# Fitting a nanobody to a SUF Fe-S cluster assembly protein

A methionine in a short helical turn stands out at this site, offering a binder both a greasy side chain and backbone groups to hydrogen-bond with. It belongs to our target, a SUF system Fe-S cluster assembly protein from the Bacteroidota/Chlorobiota group.

Target sequence: MKTDSELQEIGEKIIGRICQIYDPEIPVNIYELGLIYDIQVSDECDVKIKMTLTSPNCPVAETLPIDVEEKVKEIEEVRNVNVDITFDPPWDKNMMSEEAKLELGML

Starting nanobody: EVQLLESGGGEVQPGGSLRLSCAASGFTILLHPVSWYRQAPGKQREWVSIILVSGSTYYAESVKGRFTISRDNAKNTLYLQMSSLRAEDTAVYYCARPKHPTPSGPSPDNHYWGQGTLVTVKP

Backbone model:
Amino acid sequence: MKTDSELQEIGEKIIGRICQIYDPEIPVNIYELGLIYDIQVSDECDVKIKMTLTSPNCPVAETLPIDVEEKVKEIEEVRNVNVDITFDPPWDKNMMSEEAKLELGML
Amino acid sequence: EVQLLESGGGEVQPGGSLRLSCAASGFTILLHPVSWYRQAPGKQREWVSIILVSGSTYYAESVKGRFTISRDNAKNTLYLQMSSLRAEDTAVYYCARPKHPTPSGPSPDNHYWGQGTLVTVKP
């Protein structure tokens, strides 16, 4: 069973790897863009990621989940990674972090 | 085991301020959207605010400009800073984490809930 401190450390590593993945059209990593809806980590260190795309017709719909899976698998502690794409709720530009909104001139 | 424990409730005069805390355990708030809800006597539980995984925040119209949601990832704690409190803010306040990412309202079956903390704004 993982302690809260262990979960925090694993979570920070997962976020760090996700921050390396960029949207092809918006110059913001997919974490700051708000595409990650939640991440579940099991006691066995299996990772389930629920995420979205900026639209259902996004040209990277098939490759982005694979990129996320591969990046998160690089973490030594992580066993399996499963990425589910959902549009419920649909992505909306207000889901971007405050930092990303500022950088893009939306604030 | 996922647990949420609210604190910081109490009595306050109109126009006053309170800060609520929600200590999380069994998960990290870094990886999940986390929310505040409230339930006034005789009313349905209603959504108040959410902070998303990205850190982006949303508020119910009735509390915009008066309430601020925040989190401290190192302490695994969610906060609600309440100011300009009114009588209609009197309620039991709950922190919540959805079991699955959904657009949903306050269904008990799709969220983990704390026990709540009572906020009373004197008339």
């Amino acid at each position: 069973m993982k302690t809260d401190s262990e979960l925090q450390e694993i979570g920070e590593k997962i976020i760090g790897r996700i921050c390396q993945i960029y949207d092809p059209e918006i110059p913001v990593n997919i974490y700051e863009l708000g595409l990650i809806y939640d991440i579940q980590v099991s006691d066995e260190c299996d990772v389930k990621i629920k995420m979205t795309l900026t639209s259902p017709n996004c040209p990277v719909a098939e490759t982005l989940p694979i990129d996320v899976e591969e990046k998160v698998k690089e973490i030594e502690e992580v066993r399996n990674v499963n990425v589910d794409i959902t549009f419920d709720p649909p992505w909306d530009k207000n889901m971007m972090s405050e930092e990303a909104k500022l950088e893009l001139g939306m604030l | 085991e996922v647990q949420l424990l609210e604190s910081g409730g109490g009595e306050v005069q109109p126009g006053g301020s309170l800060r609520l805390s929600c200590a999380a355990s069994g998960f990290t708030i870094l990886l999940h959207p986390v929310s505040w809800y409230r339930q006034a006597p005789g009313k349905q539980r209603e959504w108040v605010s959410i902070i998303l995984v990205s850190g982006s925040t949303y508020y119910a119209e009735s509390v915009k400009g008066r309430f601020t949601i925040s989190r401290d990832n190192a302490k695994n704690t969610l906060y609600l800073q309440m100011s300009s409190l009114r009588a209609e803010d009197t309620a039991v306040y709950y922190c919540a984490r959805p079991k699955h990412p959904t657009p949903s309202g306050p269904s008990p079956d799709n969220h983990y809930w704390g026990q709540g903390t009572l906020v009373t704004v004197k008339p």

Residues are numbered sequentially along each chain, with no antibody numbering scheme. All structures and binding changes here are computed rather than measured.

That methionine is M95, and the nanobody's CDR2 loop gathers around it. CDR1 lies against the target helix bearing Q8 and I15 and the strand bearing I39, while CDR3 reaches target Y37, D38 and K50. Each mutant is built on the best design so far, and mutations always refer to the binder.

## F27Y, L31V, S54F and Y58N

Is this mutant predicted to bind worse than the starting design?

Result: Yes, far worse. In the starting binder, L31 nestles against target G11, I15 and I39, S54 and Y58 hydrogen-bond to the backbone around target M95, and F27 only grazes the surface. The mutant has no reliable placement, so its contacts are unknown, but it alters both a hydrophobic patch and a polar one.

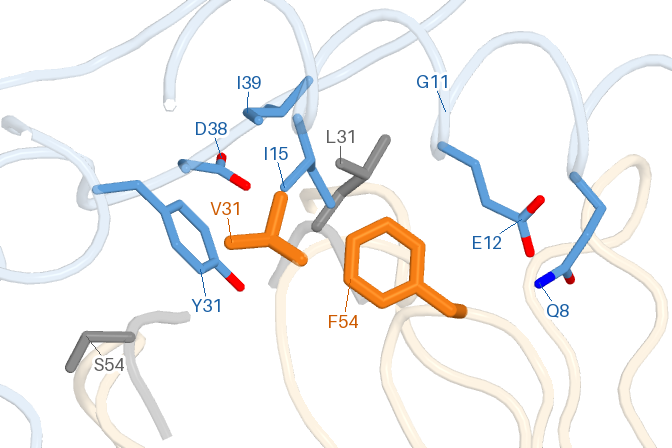
L31V and S54F near target I15, Y31 and I39, with old side chains gray, new ones orange and target residues blue. These views use one predicted model apiece and draw its polar contacts as dashes; the text goes by what most predictions agree on, which may be fewer bonds.

## L31Y, H32Q, Y58Q and P101Y

Do these mutations improve or worsen predicted binding?

Result: They worsen it greatly. Binder L31 and H32 hydrogen-bond to the backbone of target I39, Y58 holds target N94, and P101 rests on target Y37, D38 and K50. No convincing complex emerges once they are replaced. Two new tyrosines may crowd the strand, though no single mutation can be blamed.

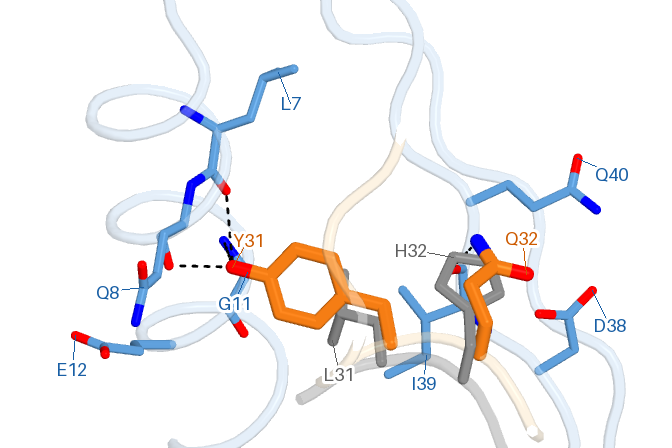
L31Y and H32Q beside target G11, D38, I39 and Q40.

## L31V, P33G, L52T and V53P

Is this set likely to make the binder stickier?

Result: No, it is predicted to be much less sticky, and its position on the target is uncertain. Binder V53 makes a backbone hydrogen bond to target Y31, which proline's constrained ring could disturb. Meanwhile, glycine may loosen CDR1, and the leucines facing target I15 and M95 both shrink.

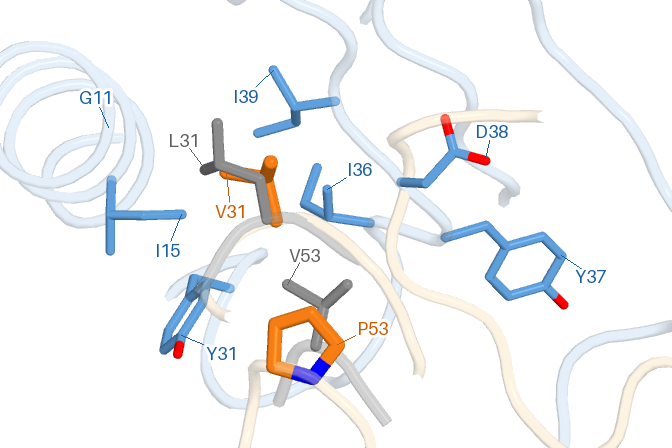
L31V and V53P, overlaid on the earlier design's pose, near target I15, Y31 and I39.

## L31V, L52I, S54G and P103H

Were the binder to carry these mutations, how would it fare?

Result: Far worse than the starting design, by prediction, with no dependable binding mode. Valine and isoleucine look like mild replacements for leucine, but they branch next to the backbone and may fit target I15 and M95 differently. Glycine also removes the hydroxyl that binder S54 offers target M95. Binder P103 has little contact to lose.

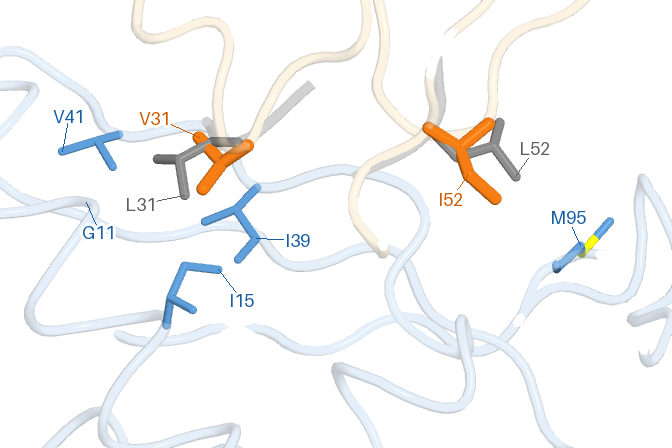
L31V and L52I, overlaid on the earlier design's pose, near target I15, I39 and M95.

## S54N

Is the S54N mutant predicted to bind worse than the starting design?

Result: No, far better. Serine at this CDR2 position hydrogen-bonds only to the backbone of target M95. Asparagine keeps that bond, adds others to the backbone of target Y31 and E32, and lies against target Y31 and S97. Its longer side chain ends in an amide that can both donate and accept, which probably lets it bridge the two stretches of target.

Binder V53 and S56 give up some contact, but the trade is favorable. S54N is carried forward in the best design so far.

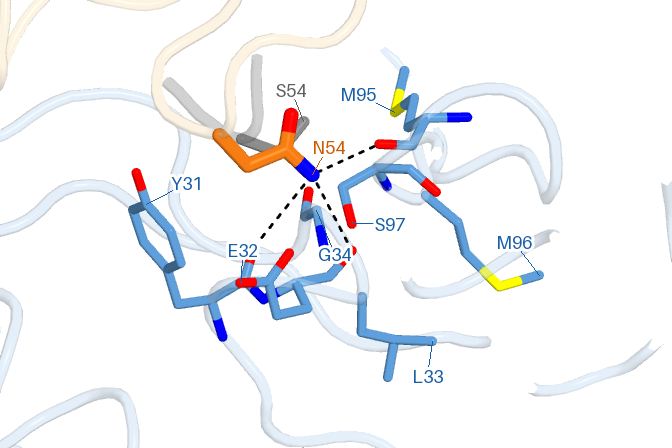
S54N among target Y31, E32, M95 and S97.

## L30I, H32W, L52I and S56N

Does this combination improve or worsen modelled binding?

Result: It worsens it sharply. Before the change, binder L30 lies along target G11, E12 and I15, H32 hydrogen-bonds to target D38 and I39, and L52 and S56 meet target M95. The mutant cannot be placed with confidence. Tryptophan's bulk is one suspect, and the reshaped leucines are another.

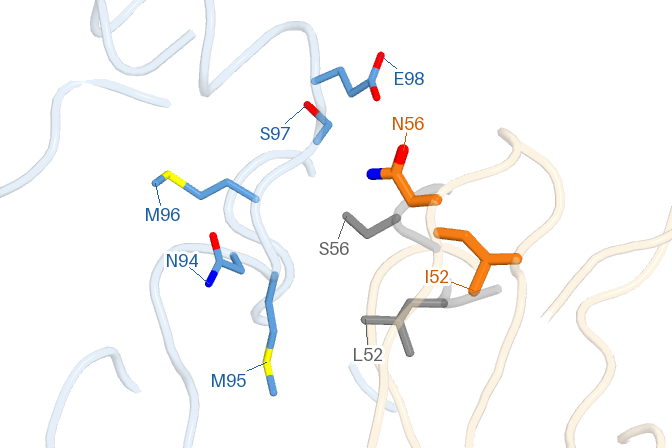
S56N and L52I beside target N94, M95 and M96.

## L30K, V53M, N54V and P101Y

Are these mutations likely to make the binder stickier?

Result: No, it is expected to be far less sticky, and no clear pose remains. Valine cannot make the side-chain hydrogen bonds of binder N54, and lysine puts a charge where L30 meets the target helix. Either could hurt, as could the extra bulk at binder positions 53 and 101.

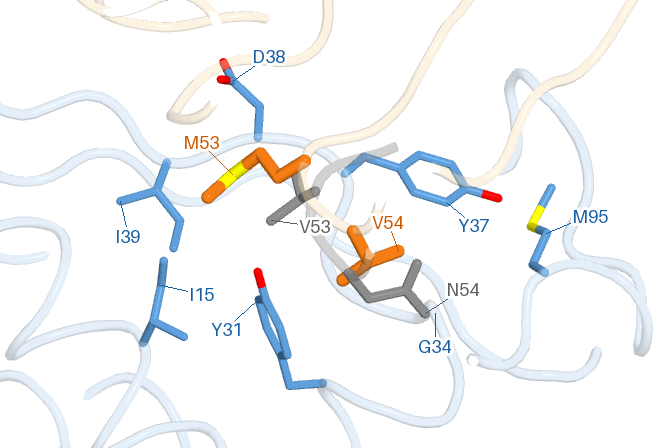
N54V and V53M near target Y31, G34, Y37 and M95.

## T28L, Y58F, T102R and H111D

How would a binder with these changes fare against the best design so far?

Result: Better, according to the prediction. Binder T102 only brushes target P89, whereas R102 leans on it and forms a salt bridge with target D88. Binder L28 trades threonine's hydrogen bond to target Q8 for packing, and stays against target L7. F58 remains on target N94 without tyrosine's hydrogen bonds, and position 111 makes no lasting contact either way.

Elsewhere, binder G26 and H32 lose hydrogen bonds, while H32 settles against target D38 and P103 against target M95. The salt bridge is an appealing explanation, but it is not tested alone. All four mutations join S54N in the best design so far.

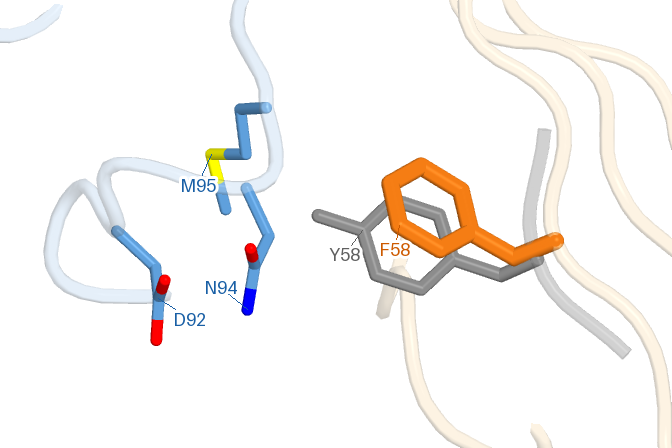
Y58F beside target D92, N94 and M95.

## H32K

Is the H32K mutant a worse binder in the model?

Result: No, it is about equivalent. Lysine sits against target D38 as histidine does, and adds a salt bridge to it. The cost of pulling water from both charges and restraining a flexible side chain may cancel the gain. The binder keeps H32.

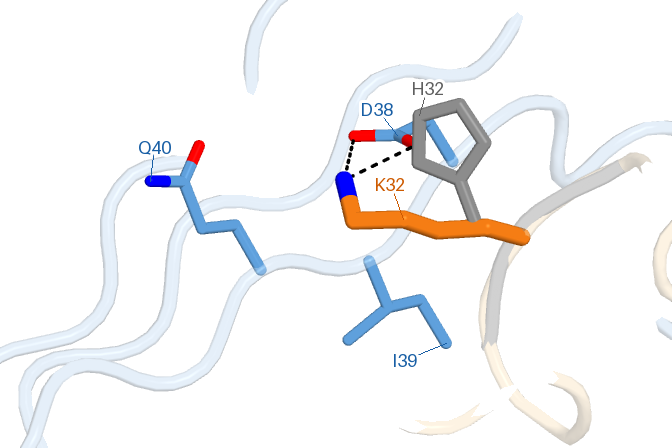
H32K next to target D38, I39 and Q40.

## N54S, R102T, P106A and S107D

Do these changes improve or worsen predicted binding?

Result: They worsen it. Back as serine, binder position 54 holds only the backbone of target M95, and threonine at 102 gives up the salt bridge to target D88. Some packing returns at binder V53, S56 and P101 without making up the difference. Positions 106 and 107 have no stable target contact, so the two reversions are the likelier cause.

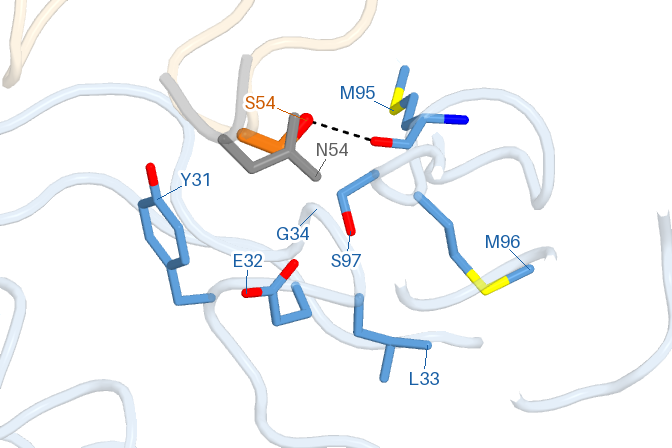
N54S among target Y31, E32, M95 and S97.

## P33Y, L52Y, N54M and P101V

Is this mutant likely to be stickier?

Result: No, its computed binding is much weaker, with no trustworthy pose to inspect. Binder P33 and L52 already touch target D38 and M95, so tyrosines may struggle for room. Methionine also lacks the amide with which N54 grips the target backbone.

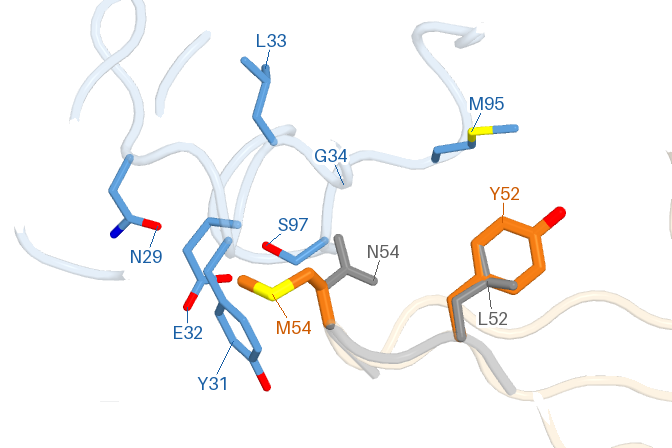
N54M and L52Y, overlaid on the earlier design's pose, near target Y31, E32 and M95.

## S56R

Were the binder to carry S56R, how would it fare?

Result: It is predicted to be on par with the best design so far. Serine hydrogen-bonds to the backbone of target M95 and M96. Arginine bonds to that of N94 and M96 and lies across M95, but it also brings positive charge near target K101. These effects may offset each other, and S56 stays.

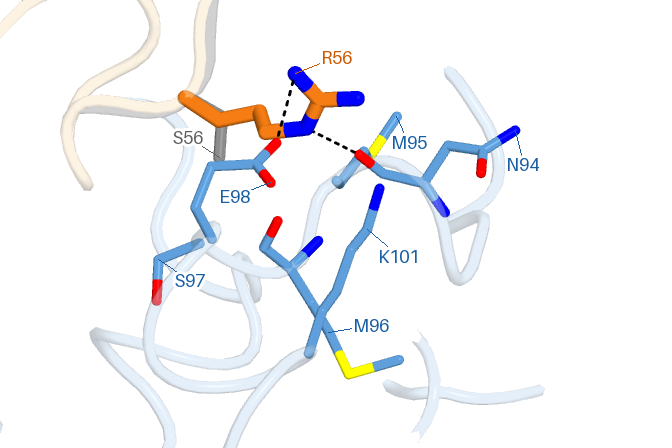
S56R near target N94, M95, M96 and K101.

## S56F

Is the S56F mutant expected to bind worse?

Result: Yes, far worse. Phenylalanine exchanges serine's hydrogen bonds for packing against target S97 and E98. Its neighbors suffer too: binder N54 loses its bond to target Y31, and F58 comes off target N94. Since the long but flexible arginine is tolerated, the trouble may be a rigid ring that unsettles the rest of CDR2.

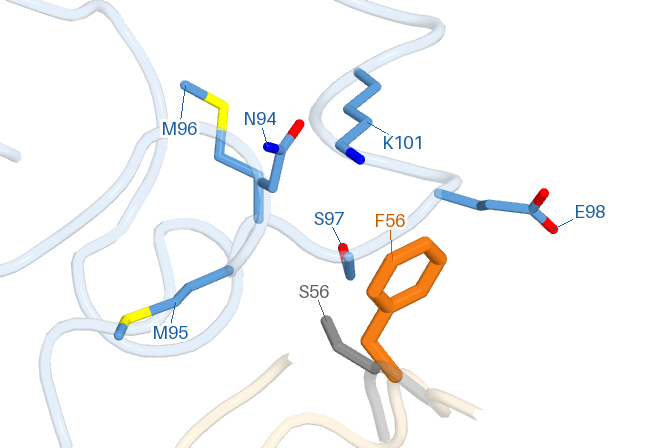
S56F near target N94, S97 and E98.

## L28S, L31N, V53Y and H100Y

Does this set improve or worsen computed binding?

Result: It worsens it severely, leaving no well-defined complex. Binder L28 and L31 present hydrophobic surface to target L7, I15 and I39, which small polar residues probably cover poorly. Tyrosine also adds bulk where V53 meets target Y31, while H100 hardly touches the target to begin with.

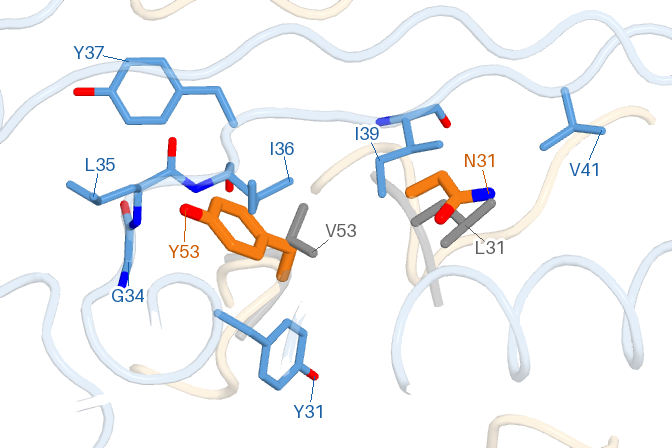
L31N and V53Y, overlaid on the earlier design's pose, near target Y31, I36 and I39.

## S56I

Is S56I likely to make the binder stickier?

Result: No, predicted binding is about unchanged. Isoleucine drops serine's hydrogen bonds and rests against target M95, S97 and E98, with no losses at neighboring positions. Those bonds therefore seem replaceable, which supports the idea that phenylalanine's problem is its shape. S56 is retained.

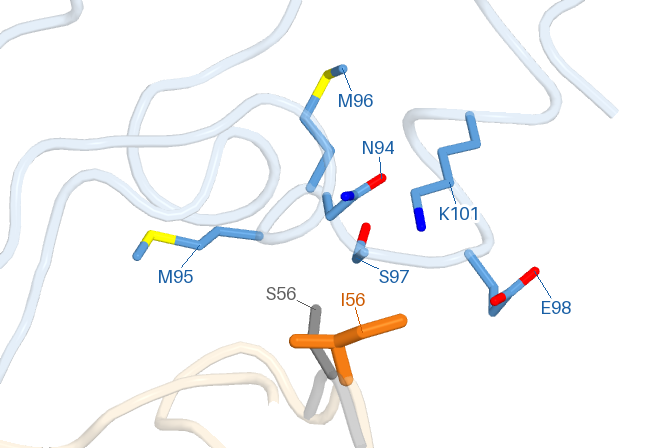
S56I against target M95, S97 and E98.

## L31V, V53L, R97L and P101A

How would this mutant fare against the best design so far?

Result: Far worse in the model. Binder V31 keeps its backbone bond and packing with target I39, but falls short of target G11 and I15. L53 shifts its packing from target Y31 to I36, Y37 and D38. Binder positions 97 and 101 have little direct contact, yet R102 in the same loop lets go of target D88 and P89. The losses in CDR1 and CDR3 plausibly both contribute.

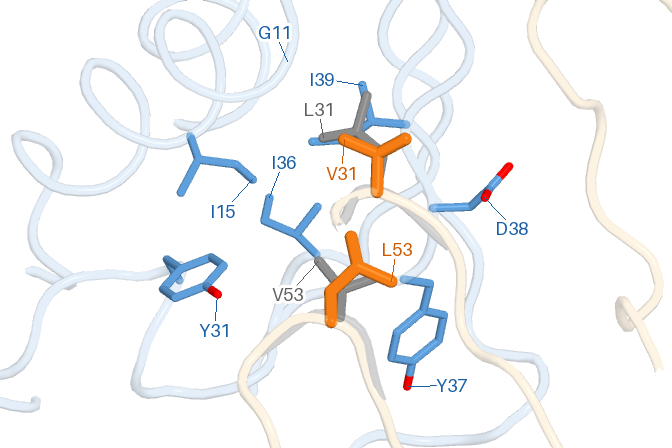
L31V and V53L near target G11, I15, Y31 and I39.

## L28P, L52F, V53L and R97E

Is this mutant predicted to be a worse binder?

Result: No, it is roughly equivalent. Binder P28 keeps target L7 but loses Q8, F52 leaves target M95, and E97 sits near the like charge of target D38. In return, L53 spreads along target I36 through I39, and binder G26 and H32 regain hydrogen bonds. Gains and losses appear to balance, and the mutations are not kept.

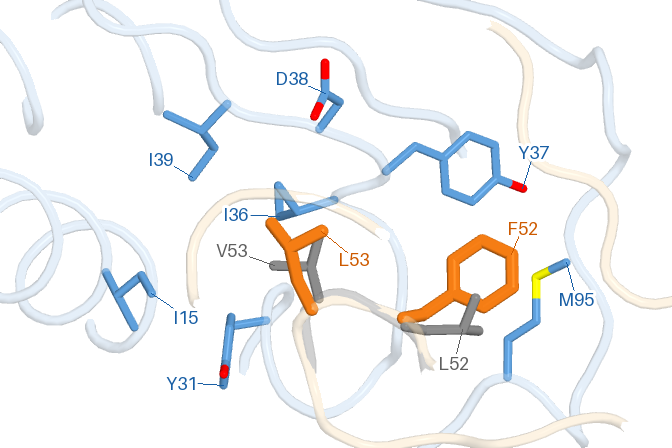
V53L and L52F near target I36, Y37, I39 and M95.

## P33W, L52K, N54L and F58L

Do these mutations improve or worsen predicted binding?

Result: They worsen it greatly, and no credible pose is found. Leucine is close to asparagine in size but cannot reproduce the side-chain hydrogen bonds of binder N54. A charge beside target M95, a large ring beside target D38 and a lost ring at target N94 could all add to the damage.

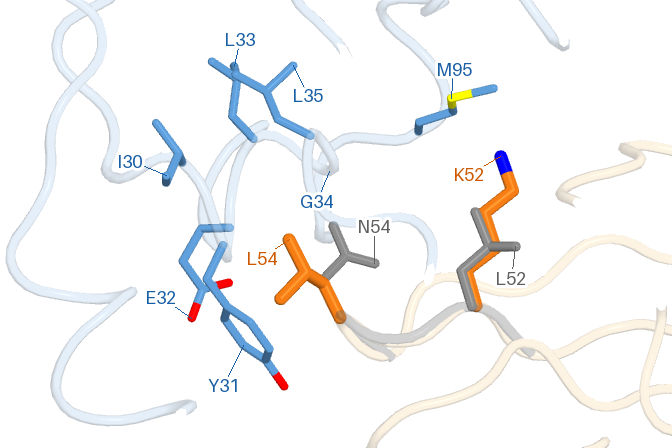
N54L and L52K, overlaid on the earlier design's pose, near target Y31, E32 and M95.

## The design with T28L, S54N, Y58F, T102R and H111D

The best design overall carries these five mutations and is predicted to bind far better than the start, with a confidently modelled interface.

Final sequence: EVQLLESGGGEVQPGGSLRLSCAASGFLILLHPVSWYRQAPGKQREWVSIILVNGSTFYAESVKGRFTISRDNAKNTLYLQMSSLRAEDTAVYYCARPKHPRPSGPSPDNDYWGQGTLVTVKP

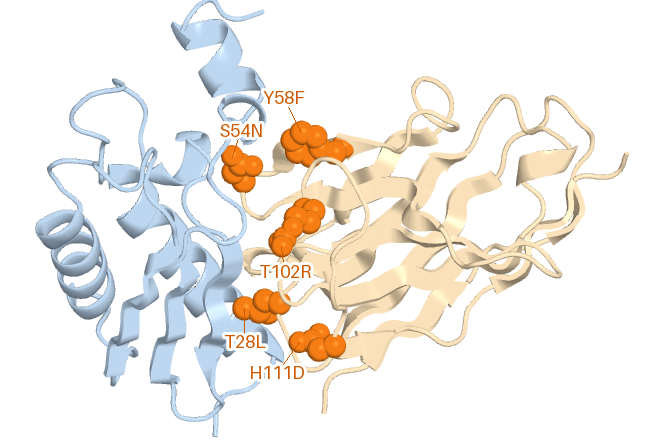
The final complex, with the target pale blue, the binder pale orange and side chains that differ from the start as orange spheres.

## What this target wants

The predictions most clearly favor asparagine at binder position 54, where it links the backbone of target Y31 and E32 to that of M95. It is the only mutation shown to help by itself, and every mutant with a hydrophobic residue there fares far worse, though always alongside other changes.

In CDR1, they favor leucines at 30 and 31 against the target helix, with L31 also bonding backbone to backbone with target I39. Arginine at 102 facing target D88, leucine at 28 and phenylalanine at 58 are favored as part of a group.

There is some freedom elsewhere. Binder position 32 accepts histidine or lysine, and 56 accepts serine, arginine or isoleucine. The predictions argue against phenylalanine at 56 and against combinations that replace L31 or remove the amide of N54.